A phenylalanine on one of the target's helices lies at the centre of this site, with arginines and glutamates around it. The target is a glutathione S-transferase from Actinomycetota, and the binder is a nanobody, numbered sequentially rather than by an antibody scheme. Every structure and binding outcome here is computed, with no measurement behind it.

Target: MTTSTPILHITERSLWEAARARGTYEMSTRGRTLQEEGFIHCSTRAQLPRTAAFYEGVDDLVVLVVDPSRLDAPVKYEAAKPGGEEFPHVYGPIPVDAVVDVETWD

Starting nanobody: EVQLVESGGGLVQPGGSLRLSCAASGGTFDIHLMGWFRQAPGKEREFVAAIFLFDGHTAYADSVKGRFTISADNSKNTAYLQMNSLKPEDTAVYYCAKDRGYEPEDWGQGTLVTVSS

Structure prediction before any mutation:
Amino acid sequence: MTTSTPILHITERSLWEAARARGTYEMSTRGRTLQEEGFIHCSTRAQLPRTAAFYEGVDDLVVLVVDPSRLDAPVKYEAAKPGGEEFPHVYGPIPVDAVVDVETWD
Amino acid sequence: EVQLVESGGGLVQPGGSLRLSCAASGGTFDIHLMGWFRQAPGKEREFVAAIFLFDGHTAYADSVKGRFTISADNSKNTAYLQMNSLKPEDTAVYYCAKDRGYEPEDWGQGTLVTVSS
């Protein structure tokens, strides 16, 4: 994993549009906010298809391409257990300015 | 510490049924999402089914749609996978995962399902 790679966040278009109006993105995973979860779940590019599988039947998904250098909050690569797969977690709101591209999923 | 215990695997003939269970115990952990994955010999682990506990939304791999049903009992922190119309291609070790589902942080030890004449 390179430190220069953007991190990705899959979400519903309506949630992204609401965040653009507010200036920050504060959802973590489907149905849970940053406050409820404690961090925002993100993925590397290679991890994204597996994450997207859990959104089967959810329409109008988008992928937020996040530049970690524009985040105020720490990014931690964490796994549930030693030796497990690590995922990027953002421990705070994502400013909309940190989202450098929005891609369509599906 | 939260532990996942899978059960319900076994040997079954094609066309048969099995029901897998995944019970979460220990700790004060709030479970949001539970899922099932499987790994056949010589293949990569693949997604099977998931359920979001907050609203009951389910997702299924195409290969199992219409045959498998995932459900949950939130009062028991348990997810179930009802597997009907089983085929030899369903032979695999089935793993349960909890919470972030798509970022499985805990895996059970797995339960073997063999579909064979």

At the outset, binder Leu33, Phe37, Phe47, Ala50, Ala59 and Tyr102 surround that residue, target Phe54. The binder has its own Phe54, in CDR2. Each trial modifies the parent, the best design so far.

## Trial 1

Phenylalanine 54 to glycine, alanine 59 to lysine and tyrosine 102 to isoleucine together give a much looser predicted binder. The first residue lay against target Arg30 and Gly31, the other two against target Phe54. No reliable pose emerges, and we cannot apportion the blame.

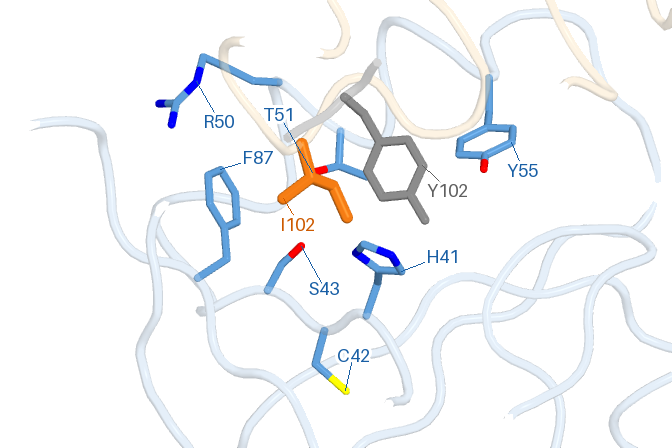
Tyrosine 102 to isoleucine near target His41, Thr51 and Tyr55, with the old side chain gray, the new orange and the target blue. Throughout, dashed lines are the polar contacts of just the one model drawn; the text counts only contacts that most of the models share.

## Trial 2

Leucine 33 to proline with tyrosine 102 to arginine produces a large predicted loss. Both original residues, in CDR1 and CDR3 respectively, touched target Phe54. The variant has no dependable pose, perhaps because that ring loses two partners.

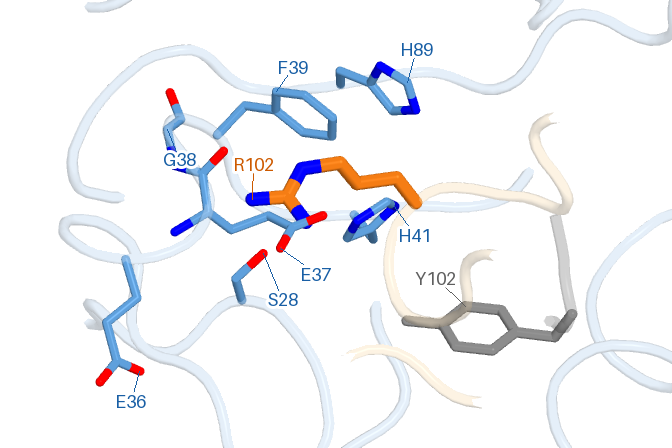
Tyrosine 102 to arginine, overlaid on the parent's pose, near target Glu37, Phe39 and His41.

## Trial 3

Arginine 100 to alanine yields a binder predicted to match the parent. This CDR3 position trades a salt bridge with target Glu37 for a backbone hydrogen bond to target His41, while binder His32 gains contact with target Thr29. The bridge appears dispensable, but the substitution is not adopted.

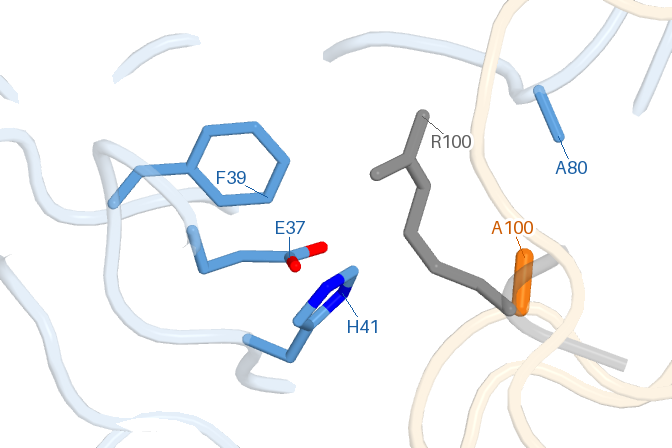
Arginine 100 to alanine beside target Glu37 and His41.

## Trial 4

With phenylalanine 54 to tyrosine, binding is likely on par with the parent. The ring moves from target Arg30 and Gly31 to Arg32. Binder His32 gains target Thr29 and binder Leu33 loses target Phe54, changes that may cancel. The parent stays.

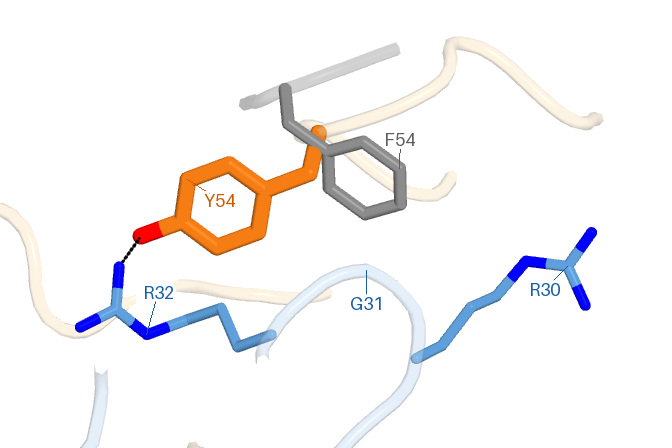
Phenylalanine 54 to tyrosine by target Arg30, Gly31 and Arg32.

## Trial 5

Tyrosine 102 to arginine, on its own, produces a loss in predicted binding. The tyrosine rested on target Thr29, Thr51 and Phe54, and with arginine the pose is uncertain. A positive charge probably suits those uncharged neighbours poorly.

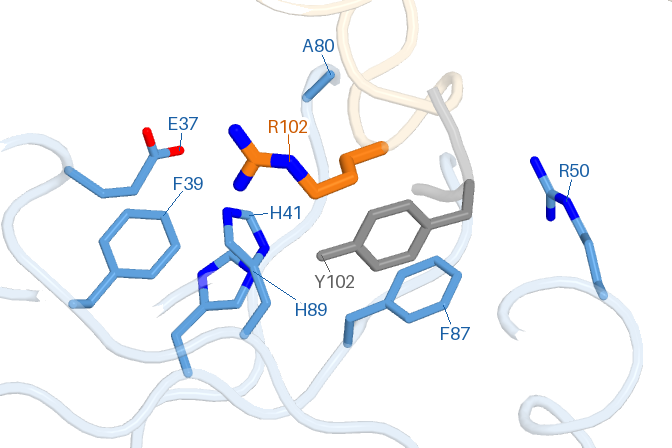
Tyrosine 102 to arginine, overlaid on the parent's pose, near target His41, Arg50 and Phe87.

## Trial 6

Glutamate 105 to arginine, in CDR3, yields a looser modelled binder. The glutamate touched only target Ala80, yet the variant cannot be placed reliably. That contact hardly explains the loss.

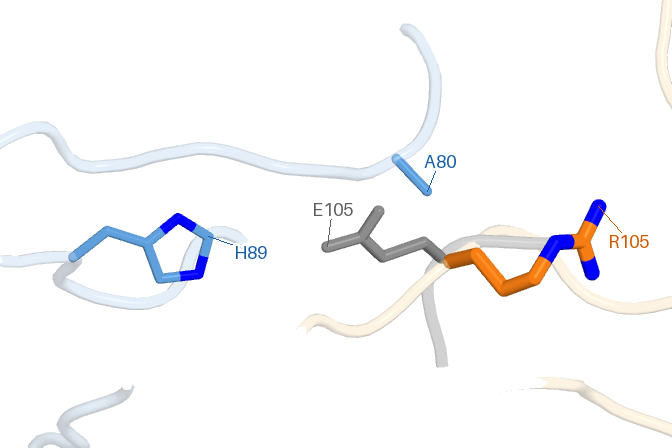
Glutamate 105 to arginine, overlaid on the parent's pose, near target Ala80 and His89.

## Trial 7

With phenylalanine 52 to leucine and tyrosine 102 to phenylalanine, predicted binding is far weaker. The CDR2 ring that met target Arg30 disappears, as does the hydroxyl at 102. No convincing pose remains, and either substitution could be responsible.

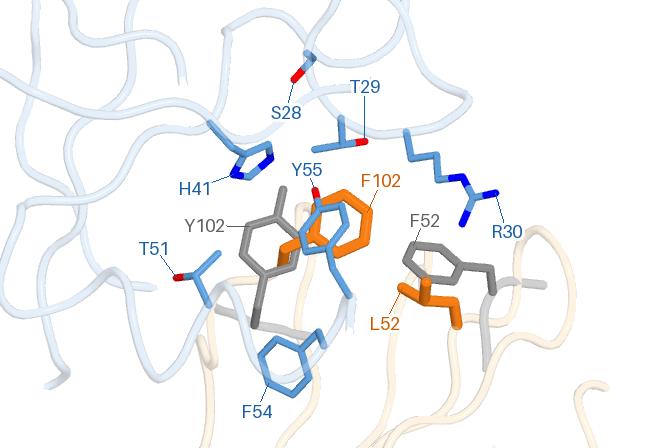
Phenylalanine 52 to leucine and tyrosine 102 to phenylalanine, near target Arg30, Thr51 and Phe54.

## Trial 8

Arginine 100 to alanine with tyrosine 102 to alanine produces a predicted gain. Position 100 again exchanges its salt bridge for a backbone bond to target His41. Ala102 gives up target Thr29, still touches Thr51 and Phe54, and hydrogen-bonds to Thr51 through its backbone. Since Ala100 alone was neutral, the gain seems to need Ala102, perhaps by letting the loop settle differently. This becomes the parent.

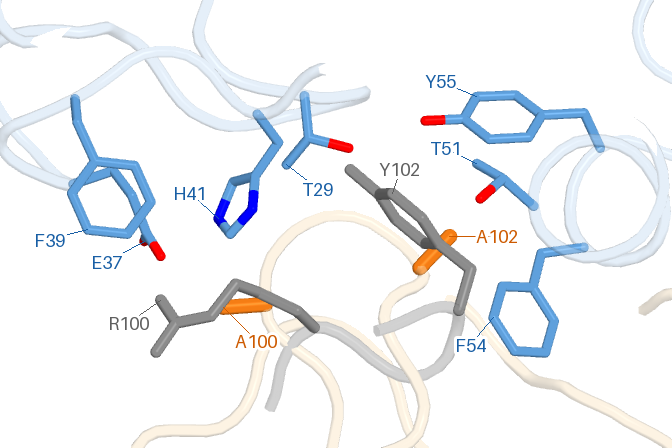
Arginine 100 to alanine and tyrosine 102 to alanine, near target His41, Thr51 and Phe54.

## Trial 9

Phenylalanine 29 to serine, aspartate 99 to methionine and alanine 102 to isoleucine yield a tighter predicted binder. Position 29, in CDR1, makes no lasting contact either way. In CDR3, Met99 leans on target Phe54, which the aspartate only grazed, and Ile102 trades target Thr51 for Phe87 while keeping Phe54.

Binder Glu103 gains a salt bridge to target Arg50, though it also nears the like-charged Glu85, and binder Phe37, Phe47 and Ala59 each lose a contact. Better nonpolar cover for target Phe54 is a plausible explanation, but no substitution is isolated. All three carry forward.

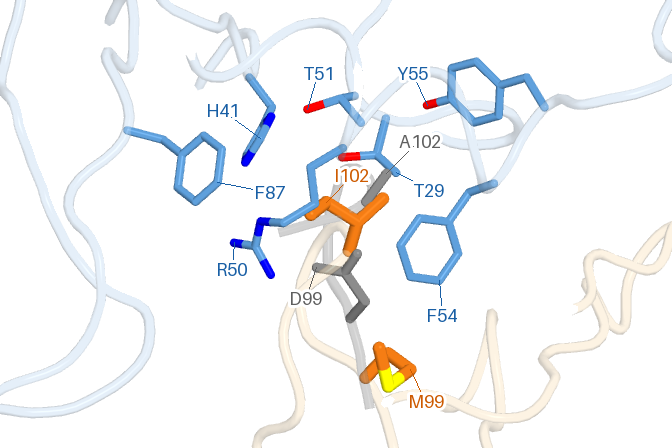
Aspartate 99 to methionine and alanine 102 to isoleucine, near target Phe54 and Phe87.

## Trial 10

With phenylalanine 54 to tyrosine, binding is likely looser than in this parent. The ring leaves target Arg30 and Gly31, as in trial 4, but now finds no replacement partner, which may explain the difference.

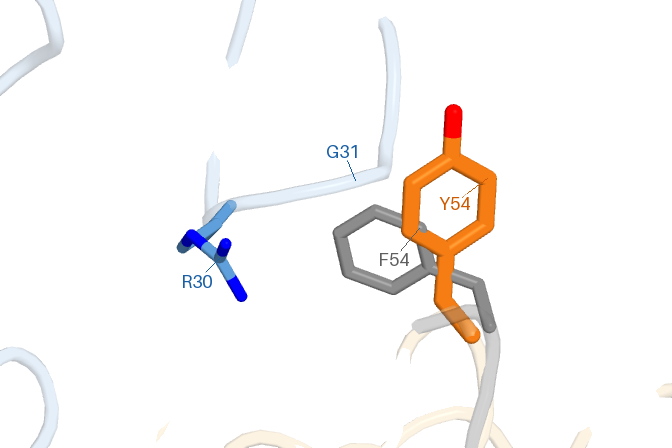
Phenylalanine 54 to tyrosine near target Arg30 and Gly31.

## Trial 11

Phenylalanine 52 to histidine produces a large drop in predicted binding. The phenylalanine touched target Arg30, Phe54 and Tyr55, and without it the pose is unresolved. A smaller, more polar ring probably fills this space badly.

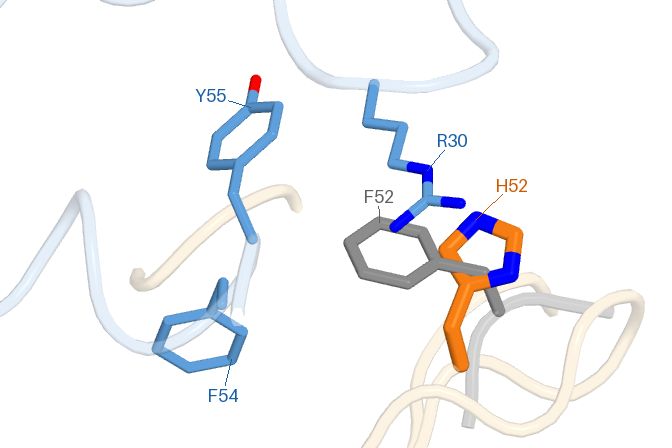
Phenylalanine 52 to histidine among target Arg30, Phe54 and Tyr55.

## Trial 12

Histidine 57 to aspartate, in CDR2, yields a much looser modelled binder. The histidine lay against target Arg30, Gly57 and Val58 and hydrogen-bonded to the backbone of Glu56. Aspartate gives no reliable pose, plausibly because it lacks the ring and brings negative charge near that glutamate.

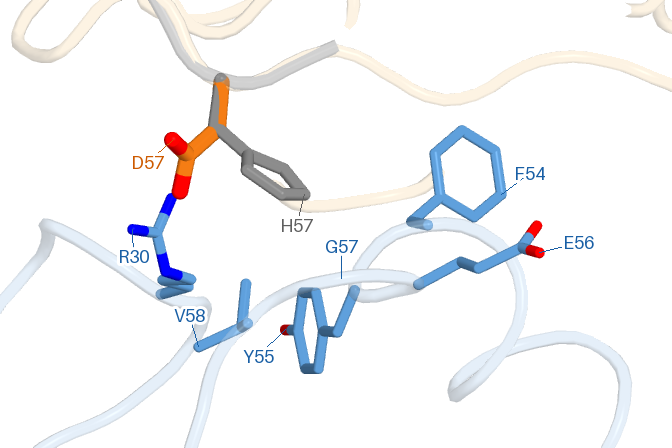
Histidine 57 to aspartate, overlaid on the parent's pose, near target Arg30, Glu56 and Val58.

## Trial 13

With isoleucine 102 to tyrosine, predicted binding is far tighter. Isoleucine reached target Phe54 and Phe87. Tyrosine contacts target Thr29, His41, Thr51, Phe54 and Tyr55, and hydrogen-bonds to Tyr55 and the backbone of Arg30. Binder Glu105 adds a backbone bond to target Lys81, while binder Phe52 loses target Tyr55.

The starting design also had Tyr102, but without these hydrogen bonds, so its value apparently depends on the surrounding residues. This is the new parent.

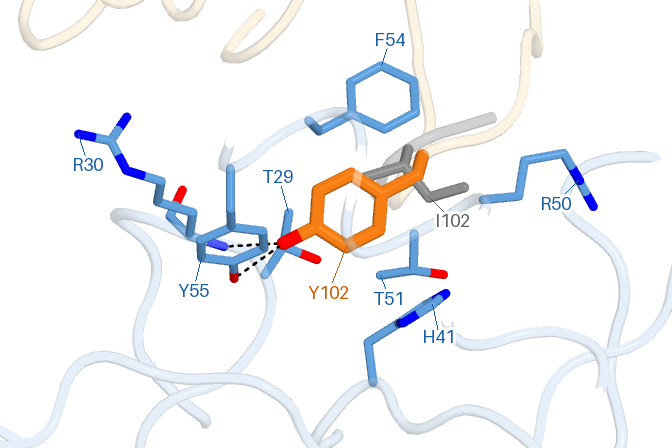
Isoleucine 102 to tyrosine among target Arg30, His41, Phe54 and Tyr55.

## Trial 14

Aspartate 55 to tyrosine with glutamate 103 to aspartate produces a large predicted loss. These acids, in CDR2 and CDR3, paired with target Arg30 and Arg50 respectively. One charge is removed and the other has less reach, which may be why no trustworthy pose is found.

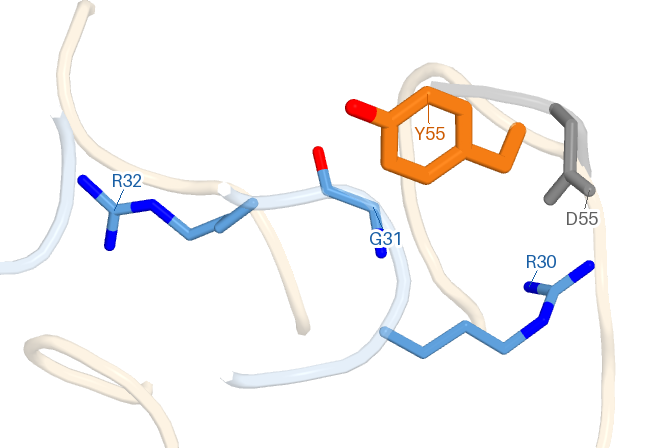
Aspartate 55 to tyrosine, overlaid on the parent's pose, near target Arg30 and Arg32.

## Trial 15

Threonine 58 to arginine and glutamate 103 to valine yield a far weaker predicted binder. The CDR2 threonine only brushed target Glu56, whereas the glutamate engaged target Arg50 and Phe87. Neither replacement holds a contact, the pose shifts, and the bond to target Lys81 goes. The lost salt bridge is a suspect, though untested alone.

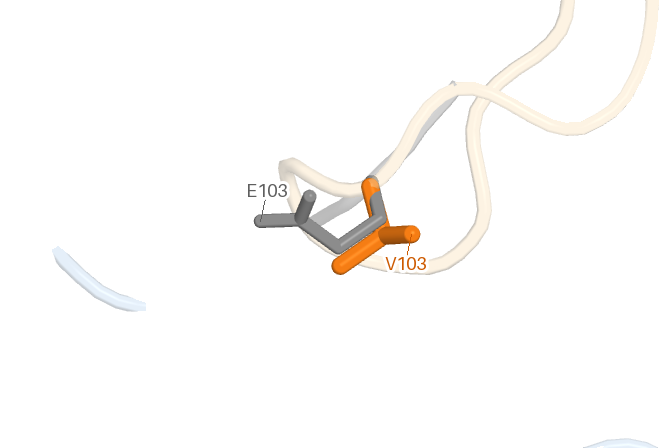
Glutamate 103 to valine, with the parent overlaid on the new pose and no target residue near enough to draw.

## Trial 16

With phenylalanine 52 to leucine and alanine 100 to arginine, binding is expected to be much looser. Leu52 keeps target Arg30 but loses Phe54. Where alanine grazed target Ala80, Arg100 touches Phe39, forms a salt bridge with Glu78 and hydrogen-bonds to Tyr91. The links to target Arg50 and Lys81 vanish, so the new contacts may come at the expense of established ones.

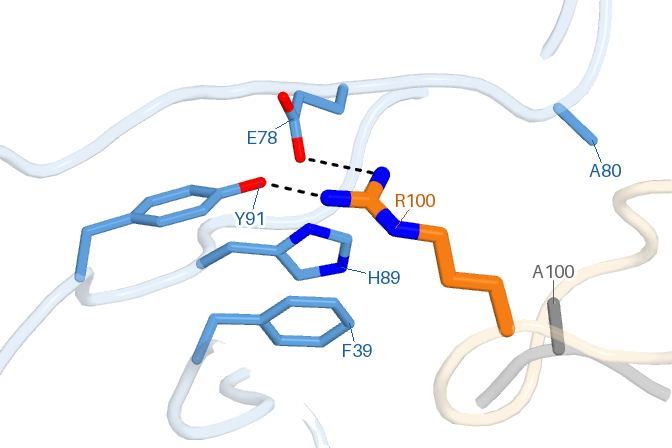
Alanine 100 to arginine near target Phe39, Glu78 and Tyr91.

## Trial 17

Leucine 33 to lysine produces a steep fall in predicted binding. Leucine sat against target Phe54, and lysine leaves the pose undetermined. Burying a charge at this nonpolar contact is probably costly.

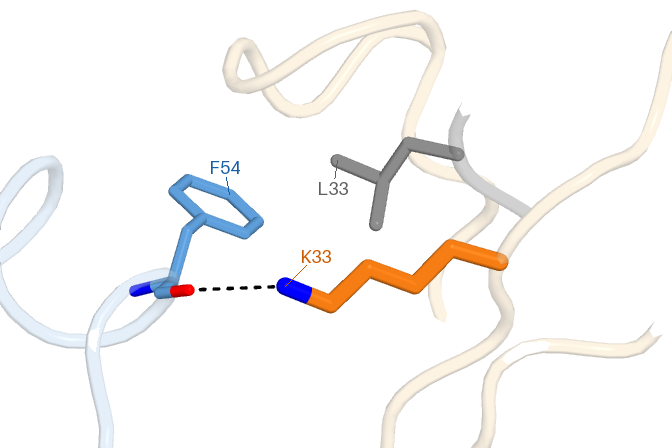
Leucine 33 to lysine beside target Phe54.

## Trial 18

Phenylalanine 54 to serine, aspartate 55 to asparagine and alanine 100 to arginine yield a much looser predicted binder. Both CDR2 positions let go of target Arg30. Arg100 again reaches target Phe39, Glu78 and Tyr91, and again the salt bridge to Arg50 disappears. Binder His57 swaps its hydrogen bond from target Glu56 to Arg30. The new contacts apparently cannot offset the losses.

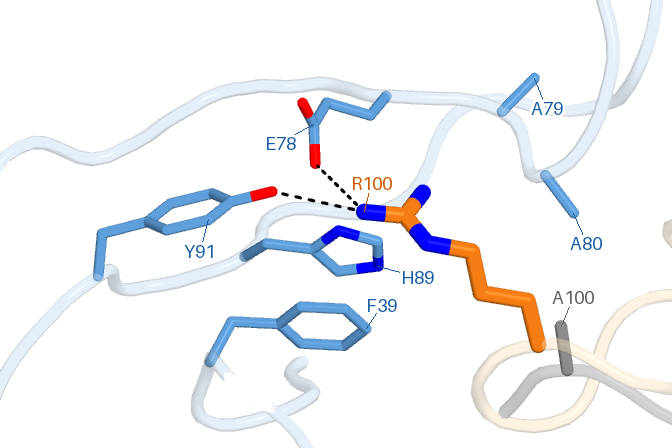
Alanine 100 to arginine near target Phe39, Glu78, Ala80 and Tyr91.

## Trial 19

With histidine 32 to glutamate, phenylalanine 54 to tryptophan and glycine 101 to histidine, predicted binding is far weaker. In CDR1, position 32 gives up target Thr29 and Arg32 and puts a negative charge near Glu37. Trp54 keeps the old contacts. His101, replacing a glycine that made little contact, hydrogen-bonds to target Glu37 and touches Phe39 and His41. Charge repulsion or lost CDR3 flexibility could each contribute.

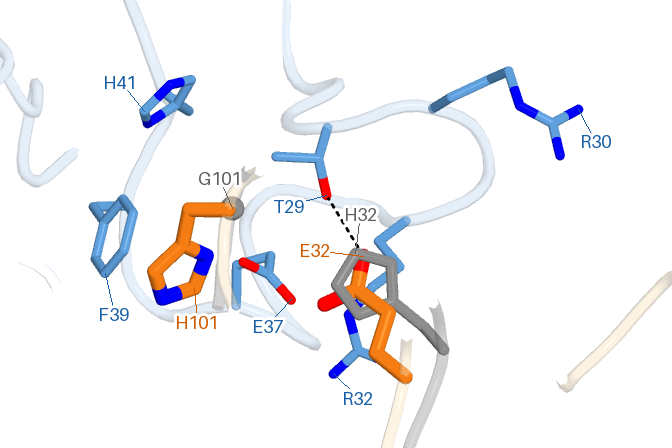
Histidine 32 to glutamate and glycine 101 to histidine, near target Arg32, Glu37 and His41.

## What this target wants

The best design comes from trial 13, with predicted binding far stronger than at the start and a confidently modelled interface. It retains phenylalanine 29 to serine, aspartate 99 to methionine and arginine 100 to alanine, with tyrosine back at 102.

Final nanobody: EVQLVESGGGLVQPGGSLRLSCAASGGTSDIHLMGWFRQAPGKEREFVAAIFLFDGHTAYADSVKGRFTISADNSKNTAYLQMNSLKPEDTAVYYCAKMAGYEPEDWGQGTLVTVSS

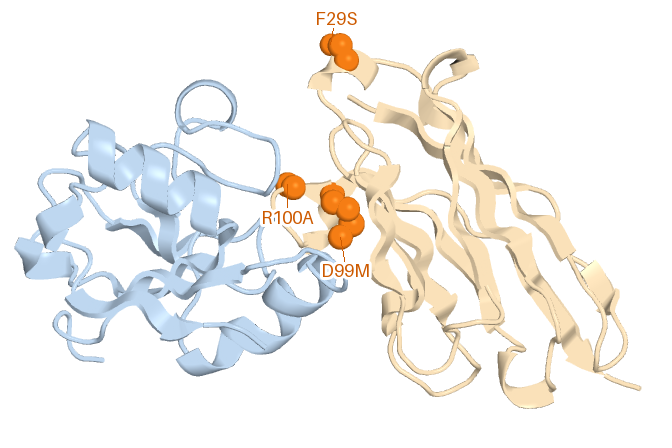
The final complex, with the target pale blue, the binder pale orange and side chains that differ from the start as orange spheres.

The predictions favor a nonpolar cradle for target Phe54, built from binder Leu33, Phe47, Ala50, Phe52, Ala59 and Met99. With Met99 and the small Ala100 in place, they strongly favor tyrosine at 102, which offers both a ring and hydrogen bonds. Around target Arg30, they favor binder Phe52, Phe54 and His57.

At the rim, binder Asp30, Asp55, Glu103 and Lys65 pair with target Arg32, Arg30, Arg50 and Glu56 respectively, although none is tested alone.

The predictions argue against positive charge at binder positions 33, 102 and 105, aspartate at 57 and a polar ring at 52. They also caution against adding bulk at 100 or 101, where new contacts accompanied weaker modelled binding, though always alongside other substitutions.